The target is an H-NS family nucleoid-associated regulatory protein from Succinimonas: MAFSHETKANALKSALSTVKSLKTATKDLTIAELQDIITKVNQVIEERKQEIADRENRLKAYEEALKQIDAIRESSGISEEDFLAHYTKNTAPSEKKERKPRKPVVPKYRYTTLAGEEKLWTGQGKTPLPLKERMDADGITDKEHYRMSDDEIAAIEQQMNAQ

The starting design is a 91-residue minibinder: SDDEDEDDDDDEEDMSEDEREFWEDYGDDAYDLVDELMEEYGFKSRRKYRKQFFQYFRIWENLFGEPPDEEELEEAGRIAMRLRAERRARQ

The two are predicted to dock like this:
């Protein structure tokens, strides 16, 4: 039986919650196997520390770079909009690293605005104001009322993949 | 605002391929962040602000040779807009 990452993560959290649950979960592990787990946990800790430090350093460097760019812009007298457009065009990197793809988010909700326009929404983020206004006008508090059928969502997903 | 008398389609037609990829790659997270920052700092033109937000993203790419991850995008965006707000307050 295969388990999702979320299910495995929840099971791991439960097993690690107390010494008692940890002892039960690791009852069949040898002392050597437990030591190996400790080594791996320490490695994860150090990698996470490095990731945090790298992020902090990059954000600090970014802020300092923006301040230097502002100083140059102010001495030049060029508007912020014109300067940013010029700066990004002339200093664009020759090649970009391919980003890890974020999965496309398929719209799951459909509603009609009070103006009569049909709109789609992924369900992520804040409820769109037009949908909130529609919900208020309809007297509906559960946005699942506007959820599309699984067949309809699948059809939209196929259209998005064909693009 | 631009929504009153102007057609947003014209601004979309001026969007470069790189800018289009940015909005596609970050999706609703970037749009939600932009809307949140616009509300916080009182900006009126969504189209103009989105273009500026993308331009700050290009500065990040130029500096580090790679795009920001999701958490970096949010923090970098807040830094850029805070500095912009501070500049405008000094004007």
């Amino acid at each position: 039986m295969a388990f999702s990452h979320e299910t495995k993560a929840n099971a791991l959290k439960s097993a690690l919650s107390t010494v008692k649950s940890l002892k039960t979960a690791t009852k069949d592990l040898t002392i050597a196997e437990l030591q190996d787990i400790i080594t791996k946990v320490n490695q994860v800790i150090e990698e996470r520390k490095q990731e945090i430090a790298d992020r902090e350093n990059r954000l600090k460097a970014y802020e300092e770079a923006l301040k230097q760019i502002d100083a140059i812009r102010e001495s030049s007298g060029i508007s912020e909009e014109d300067f940013l457009a010029h700066y990004t065009k002339n200093t664009a990197p020759s090649e970009k690293k391919e980003r890890k793809p974020r999965k496309p988010v398929v719209p799951k909700y459909r509603y009609t605005t009070l103006a009569g326009e049909e709109k789609l929404w992924t369900g992520q983020g804040k409820t769109p104001l037009p949908l909130k206004e529609r919900m208020d006008a309809d007297g509906i508090t559960d946005k699942e009322h506007y959820r599309m059928s699984d067949d309809e969502i699948a059809a939209i997903e196929q259209q998005m993949n064909a693009q | 605002s631009d929504d009153e008398d102007e057609d947003d389609d014209d601004d979309e037609e001026d969007m470069s391929e790189d800018e289009r990829e940015f909005w596609e790659d970050y999706g609703d997270d970037a749009y939600d962040l932009v809307d949140e920052l616009m509300e916080e700092y009182g900006f009126k033109s969504r189209r103009k602000y989105r273009k500026q937000f993308f331009q700050y993203f290009r500065i990040w790419e130029n500096l580090f040779g790679e795009p920001p991850d999701e958490e970096e995008l949010e923090e970098a965006g807040r830094i850029a807009m805070r500095l912009r707000a501070e500049r405008r307050a000094r004007q």

The site has a helical part and a loop. The target's helices present Leu59, Tyr62, Leu66, Ile69, Leu84 and Tyr87, bordered by charged residues, to the binder's Tyr56, Ile59, Trp60, Phe64 and Ile79. The target's basic loop carries Arg99 and Arg102, which pair with binder carboxylates. All structures and binding effects described here are computed, not measured.

## Mutant 1: position 63

Glutamine goes in place of binder Leu63, which rests against target Tyr62 and Ala65. The substitution is predicted to be tolerated, without gain, so the starting design remains the running best. Glutamine only grazes target Ala61 and Ala65, suggesting that leucine's packing here contributes little.

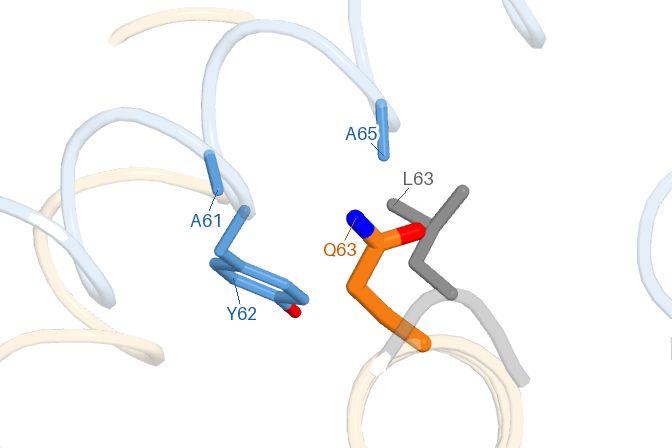
Glutamine (orange) in place of binder Leu63 (gray), with target Ala61, Tyr62 and Ala65 (blue). The close-ups each come from a single predicted structure, whose polar contacts are dashed; some don't hold up in repeat predictions, and the text doesn't count them.

## Mutant 2: positions 60, 62 and 70

The binder takes phenylalanine in place of Trp60, alanine in place of Asn62 and proline in place of Glu70. On the target, the tryptophan touches Arg58, Leu59 and Tyr62, the asparagine hydrogen-bonds to Thr91, and the glutamate brushes Arg102. Predicted to be harmless but no better, the set is dropped. Phenylalanine keeps only target Tyr62, alanine loses the hydrogen bonding, and proline makes no lasting contact. A smaller aromatic ring apparently suffices.

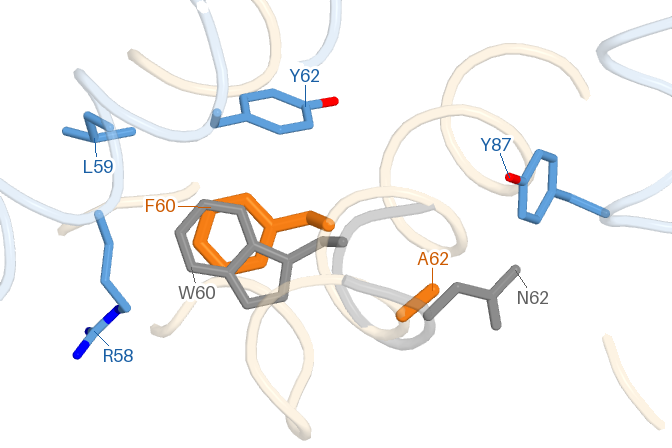
Phenylalanine and alanine in place of binder Trp60 and Asn62, with the old binder overlaid on the new pose, beside target Arg58, Leu59, Tyr62 and Tyr87.

## Mutant 3: position 55

Leucine stands in place of binder Gln55, a neighbor of target Leu84. The computed effect is neutral, and glutamine stays. Leucine meets the same residue, so extra hydrophobicity seems to buy little here.

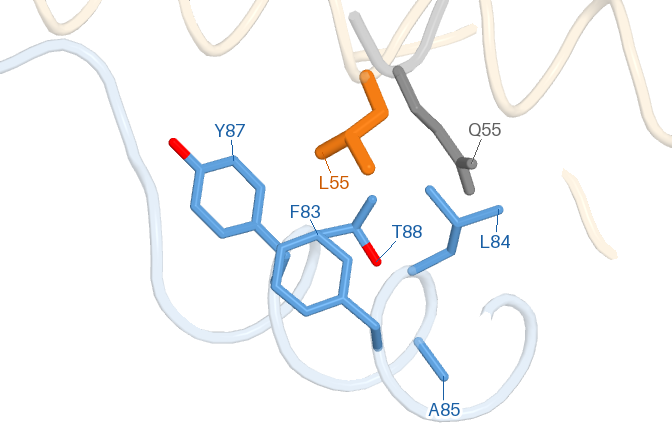
Leucine in place of binder Gln55, near target Leu84, Tyr87 and Thr88.

## Mutant 4: position 72

This mutant has glutamine in place of binder Glu72, which lies against target Arg55 and forms a salt bridge with target Arg58. The substitution is predicted to be harmless and is not retained. Glutamine keeps the packing but loses the bridge, while binder Asp18 pairs with target Arg99. The lost bridge may be dispensable or compensated.

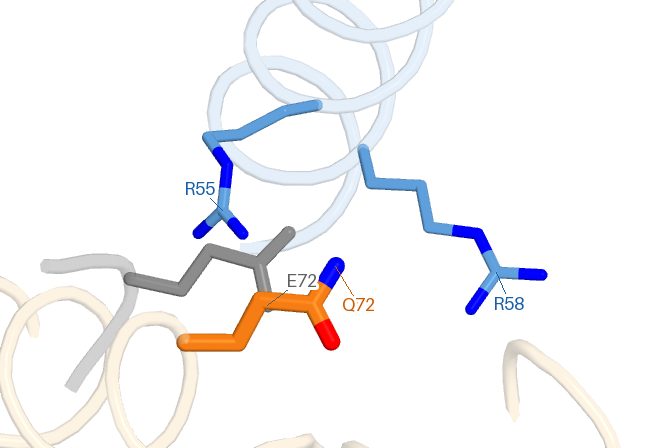
Glutamine in place of binder Glu72, with target Arg55 and Arg58.

## Mutant 5: positions 63, 64 and 72

The binder takes asparagine in place of Leu63, alanine in place of Phe64 and arginine in place of Glu72. On the target, the leucine touches Tyr62 and Ala65, the phenylalanine Arg58, Ala61 and Tyr62, and the glutamate Arg55 and Arg58. The combination is computed to be unfavorable and is discarded.

Asparagine reaches target Ala61, alanine loses contact, and arginine brings positive charge near target Arg55. Binder Trp60 also leaves target Arg58 and Leu59. Lost aromatic packing and charge repulsion are both plausible causes, but neither is isolated.

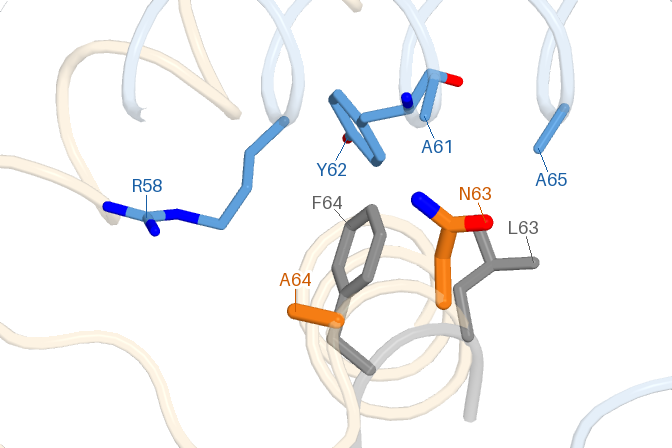
Asparagine and alanine in place of binder Leu63 and Phe64, with target Arg58, Ala61, Tyr62 and Ala65.

## Mutant 6: leucine at 67

Leucine goes in place of Pro67, a binder loop residue touching target Arg99. It is predicted to be tolerated, leaving the running best unchanged. Leucine only skims that arginine, and binder Glu66 loses its bridge to target Arg58. Proline's rigidity appears unnecessary.

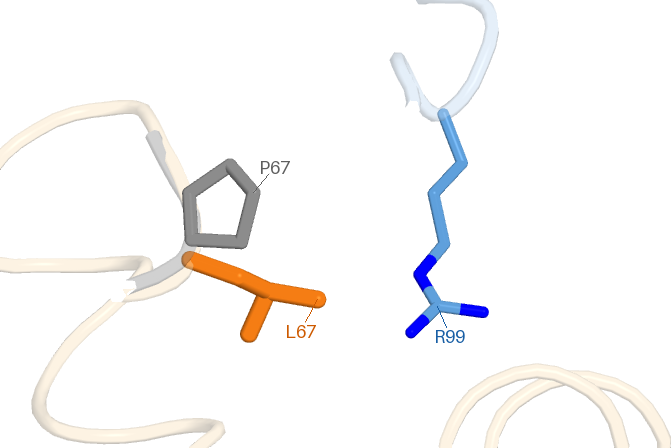
Leucine in place of binder Pro67, with the old binder overlaid on the new pose, beside target Arg99.

## Mutant 7: glutamine at 67

Glutamine in place of binder Pro67 puts a polar group at the same contact with target Arg99. The result is computed to be neutral, and proline stays. Glutamine also lies along the arginine, so this contact probably needs no ring.

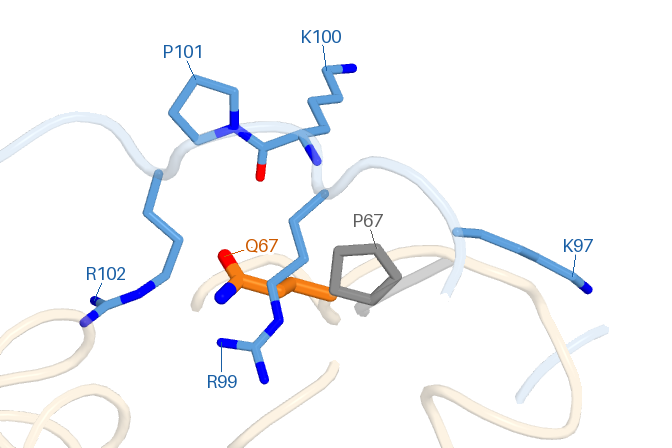
Glutamine in place of binder Pro67, near target Lys97, Arg99 and Arg102.

## Mutant 8: position 87

Tyrosine stands in place of binder Arg87, which bridges to target Asp70 and Glu80 but sits near target Arg73. The exchange is predicted to be harmless and is not adopted. Tyrosine hydrogen-bonds to target Arg73 and touches target Glu74. These contacts and relief of repulsion may balance the lost bridges.

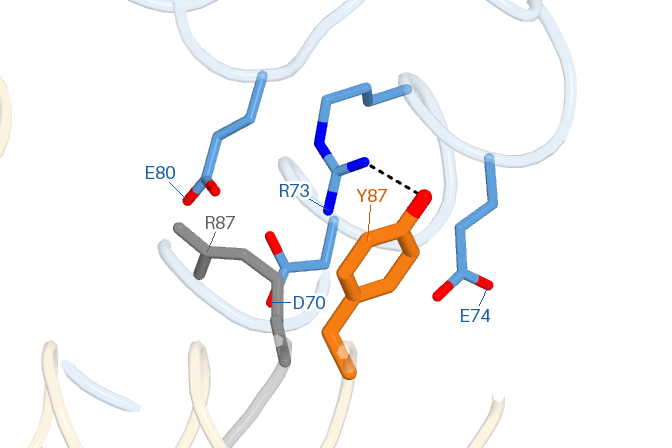
Tyrosine in place of binder Arg87, with target Asp70, Arg73, Glu74 and Glu80.

## Mutant 9: position 61

Tryptophan goes in place of binder Glu61, a salt-bridge partner of target Arg99. Predicted binding is about the same, so glutamate remains. The indole settles against target Pro93, perhaps trading electrostatic attraction for comparable nonpolar contact.

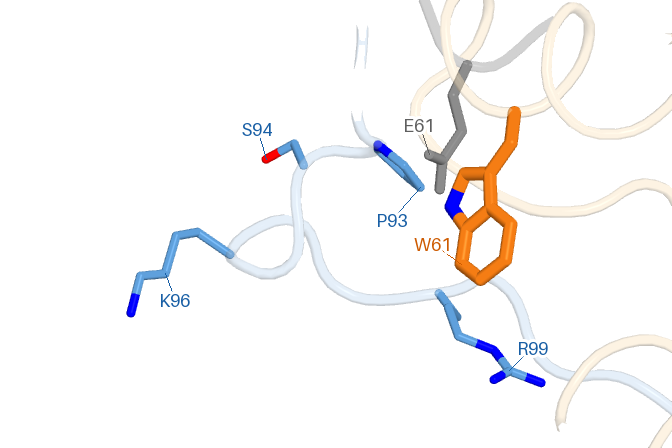
Tryptophan in place of binder Glu61, with target Pro93, Ser94, Lys96 and Arg99.

## Mutant 10: alanine at 67

Alanine in place of binder Pro67 shrinks the side chain facing target Arg99. It is predicted to be tolerated and is not carried forward. Even a methyl group maintains the contact, suggesting that size matters little here.

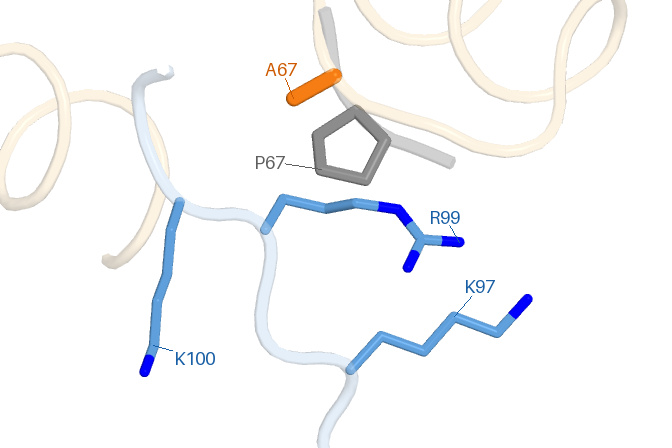
Alanine in place of binder Pro67, with target Lys97, Arg99 and Lys100.

## Mutant 11: position 54

Tyrosine goes in place of binder Phe54, a helical residue with no lasting target contact. The substitution is computed to be favorable, and this mutant becomes the running best.

Tyrosine makes no lasting contact either. Elsewhere, binder Asp18 engages target Pro93 and Arg99, and binder Arg58 hydrogen-bonds to the backbone of target Thr91, while binder Asp25 loses its bridge to target Arg99. The effect may be indirect, since the residue's own contacts do not explain it.

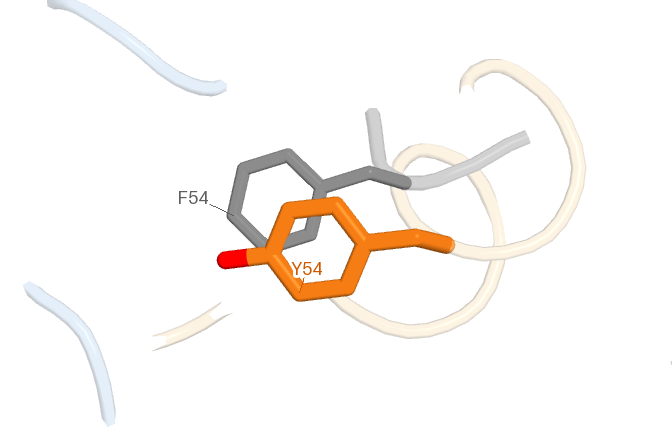
Tyrosine in place of binder Phe54, with no target residue near enough to draw.

## Mutant 12: position 25

With Tyr54 retained, the binder takes valine in place of Asp25, which touches target Arg99. The substitution is predicted to be harmless and is set aside. The pose shifts: valine meets target Arg102, Lys103 and Pro104, and binder Asp18 and Glu21 bridge to that arginine. Losses, including binder Tyr26's contact with target Arg99, may offset these gains.

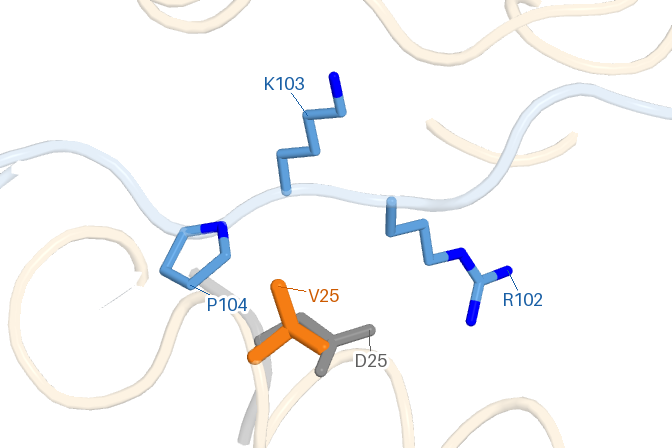
Valine in place of binder Asp25, with the old binder overlaid on the new pose, beside target Arg102, Lys103 and Pro104.

## Mutant 13: positions 31, 55 and 67

The binder takes glutamate in place of Tyr31, leucine in place of Gln55 and glutamate in place of Pro67. On the target, the tyrosine touches Gln124, the glutamine Leu84 and Thr88, and the proline Lys97 and Arg99. Together they are predicted to be damaging, and the running best stands.

Binder Glu31 loses contact, Leu55 keeps the old partners, and Glu67 bridges to target Arg99 as binder Glu61 lets go. Since Leu55 alone is tolerated in the starting design, suspicion falls on the new glutamates, though their effects cannot be separated.

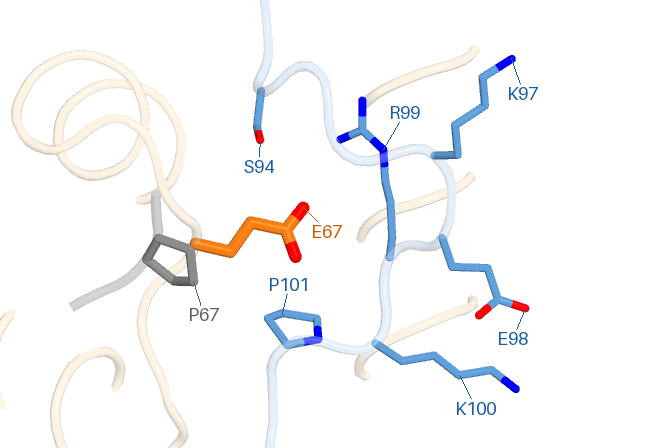
Glutamate in place of binder Pro67, near target Lys97, Glu98, Arg99 and Lys100.

## Mutant 14: position 29

Phenylalanine stands in place of binder Asp29, which lies against target Arg102. The computed effect is neutral, so aspartate stays. The ring finds no stable partner, and binder Asp18 and Tyr26 lose their hold on target Arg99, apparently at little cost.

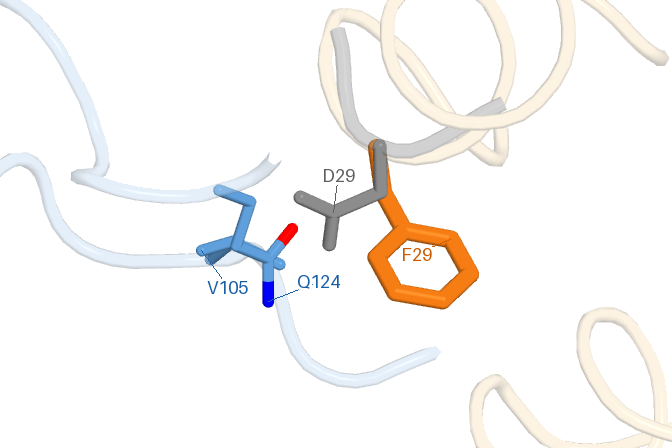
Phenylalanine in place of binder Asp29, with the old binder overlaid on the new pose, beside target Val105 and Gln124.

## Mutant 15: positions 25, 29 and 72

The binder takes valine in place of Asp25, phenylalanine in place of Asp29 and leucine in place of Glu72. The aspartates touch target Arg99 and Arg102, respectively, and the glutamate engages target Arg55 and Arg58. The combination is predicted to be advantageous and becomes the running best.

The pose shifts, with valine against target Arg102, Lys103 and Pro104, and binder Asp18 and Glu21 again bridging to that arginine. Phenylalanine now reaches target Val105, Thr122 and Gln124, while leucine meets target Arg55 and Leu59. Valine may favor a pose that gives the ring a surface to cover. However, leucine is never tested alone, so no single substitution earns the credit.

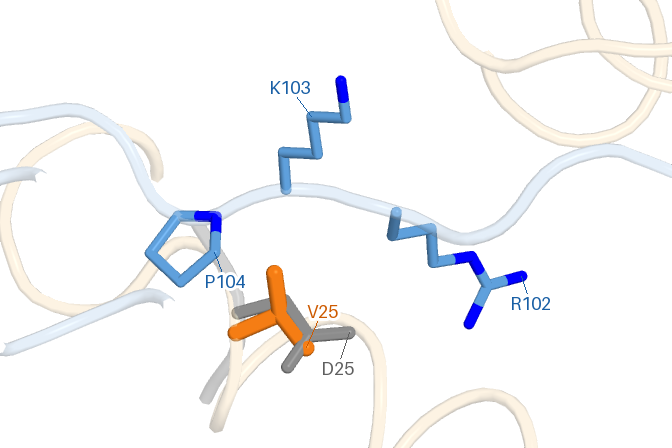
Valine in place of binder Asp25, with the old binder overlaid on the new pose, near target Arg102, Lys103 and Pro104.

## What the predictions favor

The overall best carries Val25, Phe29, Tyr54 and Leu72 and is predicted to be far better than the start: SDDEDEDDDDDEEDMSEDEREFWEVYGDFAYDLVDELMEEYGFKSRRKYRKQFYQYFRIWENLFGEPPDEELLEEAGRIAMRLRAERRARQ

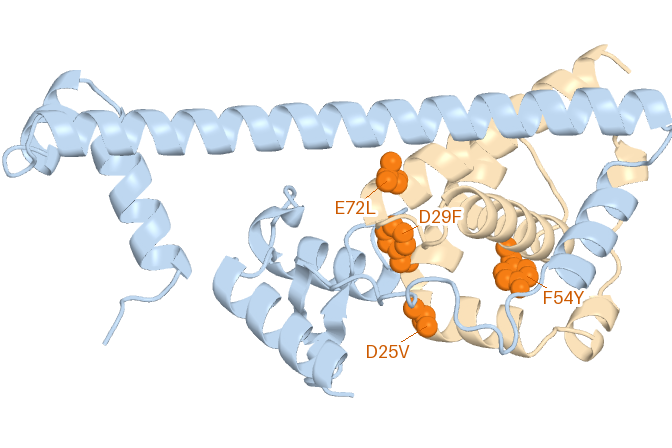
The final complex, with the target pale blue, the binder pale orange and side chains that differ from the start as orange spheres.

Against the target's helices, the predictions favor aromatic and aliphatic side chains at binder positions 56, 59, 60, 64 and 79, gathered around target Tyr62, although 56, 59 and 79 are never varied. Complementary charges line the rim, with binder Glu71 facing target Arg55 and binder Arg82 and Arg84 facing target Glu63 and Glu80.

Along the target's basic loop, they favor carboxylates at binder positions 18, 21 and 61. They also favor tyrosine at 54 and, as a set, valine at 25, phenylalanine at 29 and leucine at 72. Binder positions 55, 61, 63, 67 and 87 accept the single substitutions tried, without benefit. The predictions argue against stripping the nonpolar side chains from binder positions 63 and 64 while making 72 positive, and against combining glutamates at 31 and 67 with leucine at 55.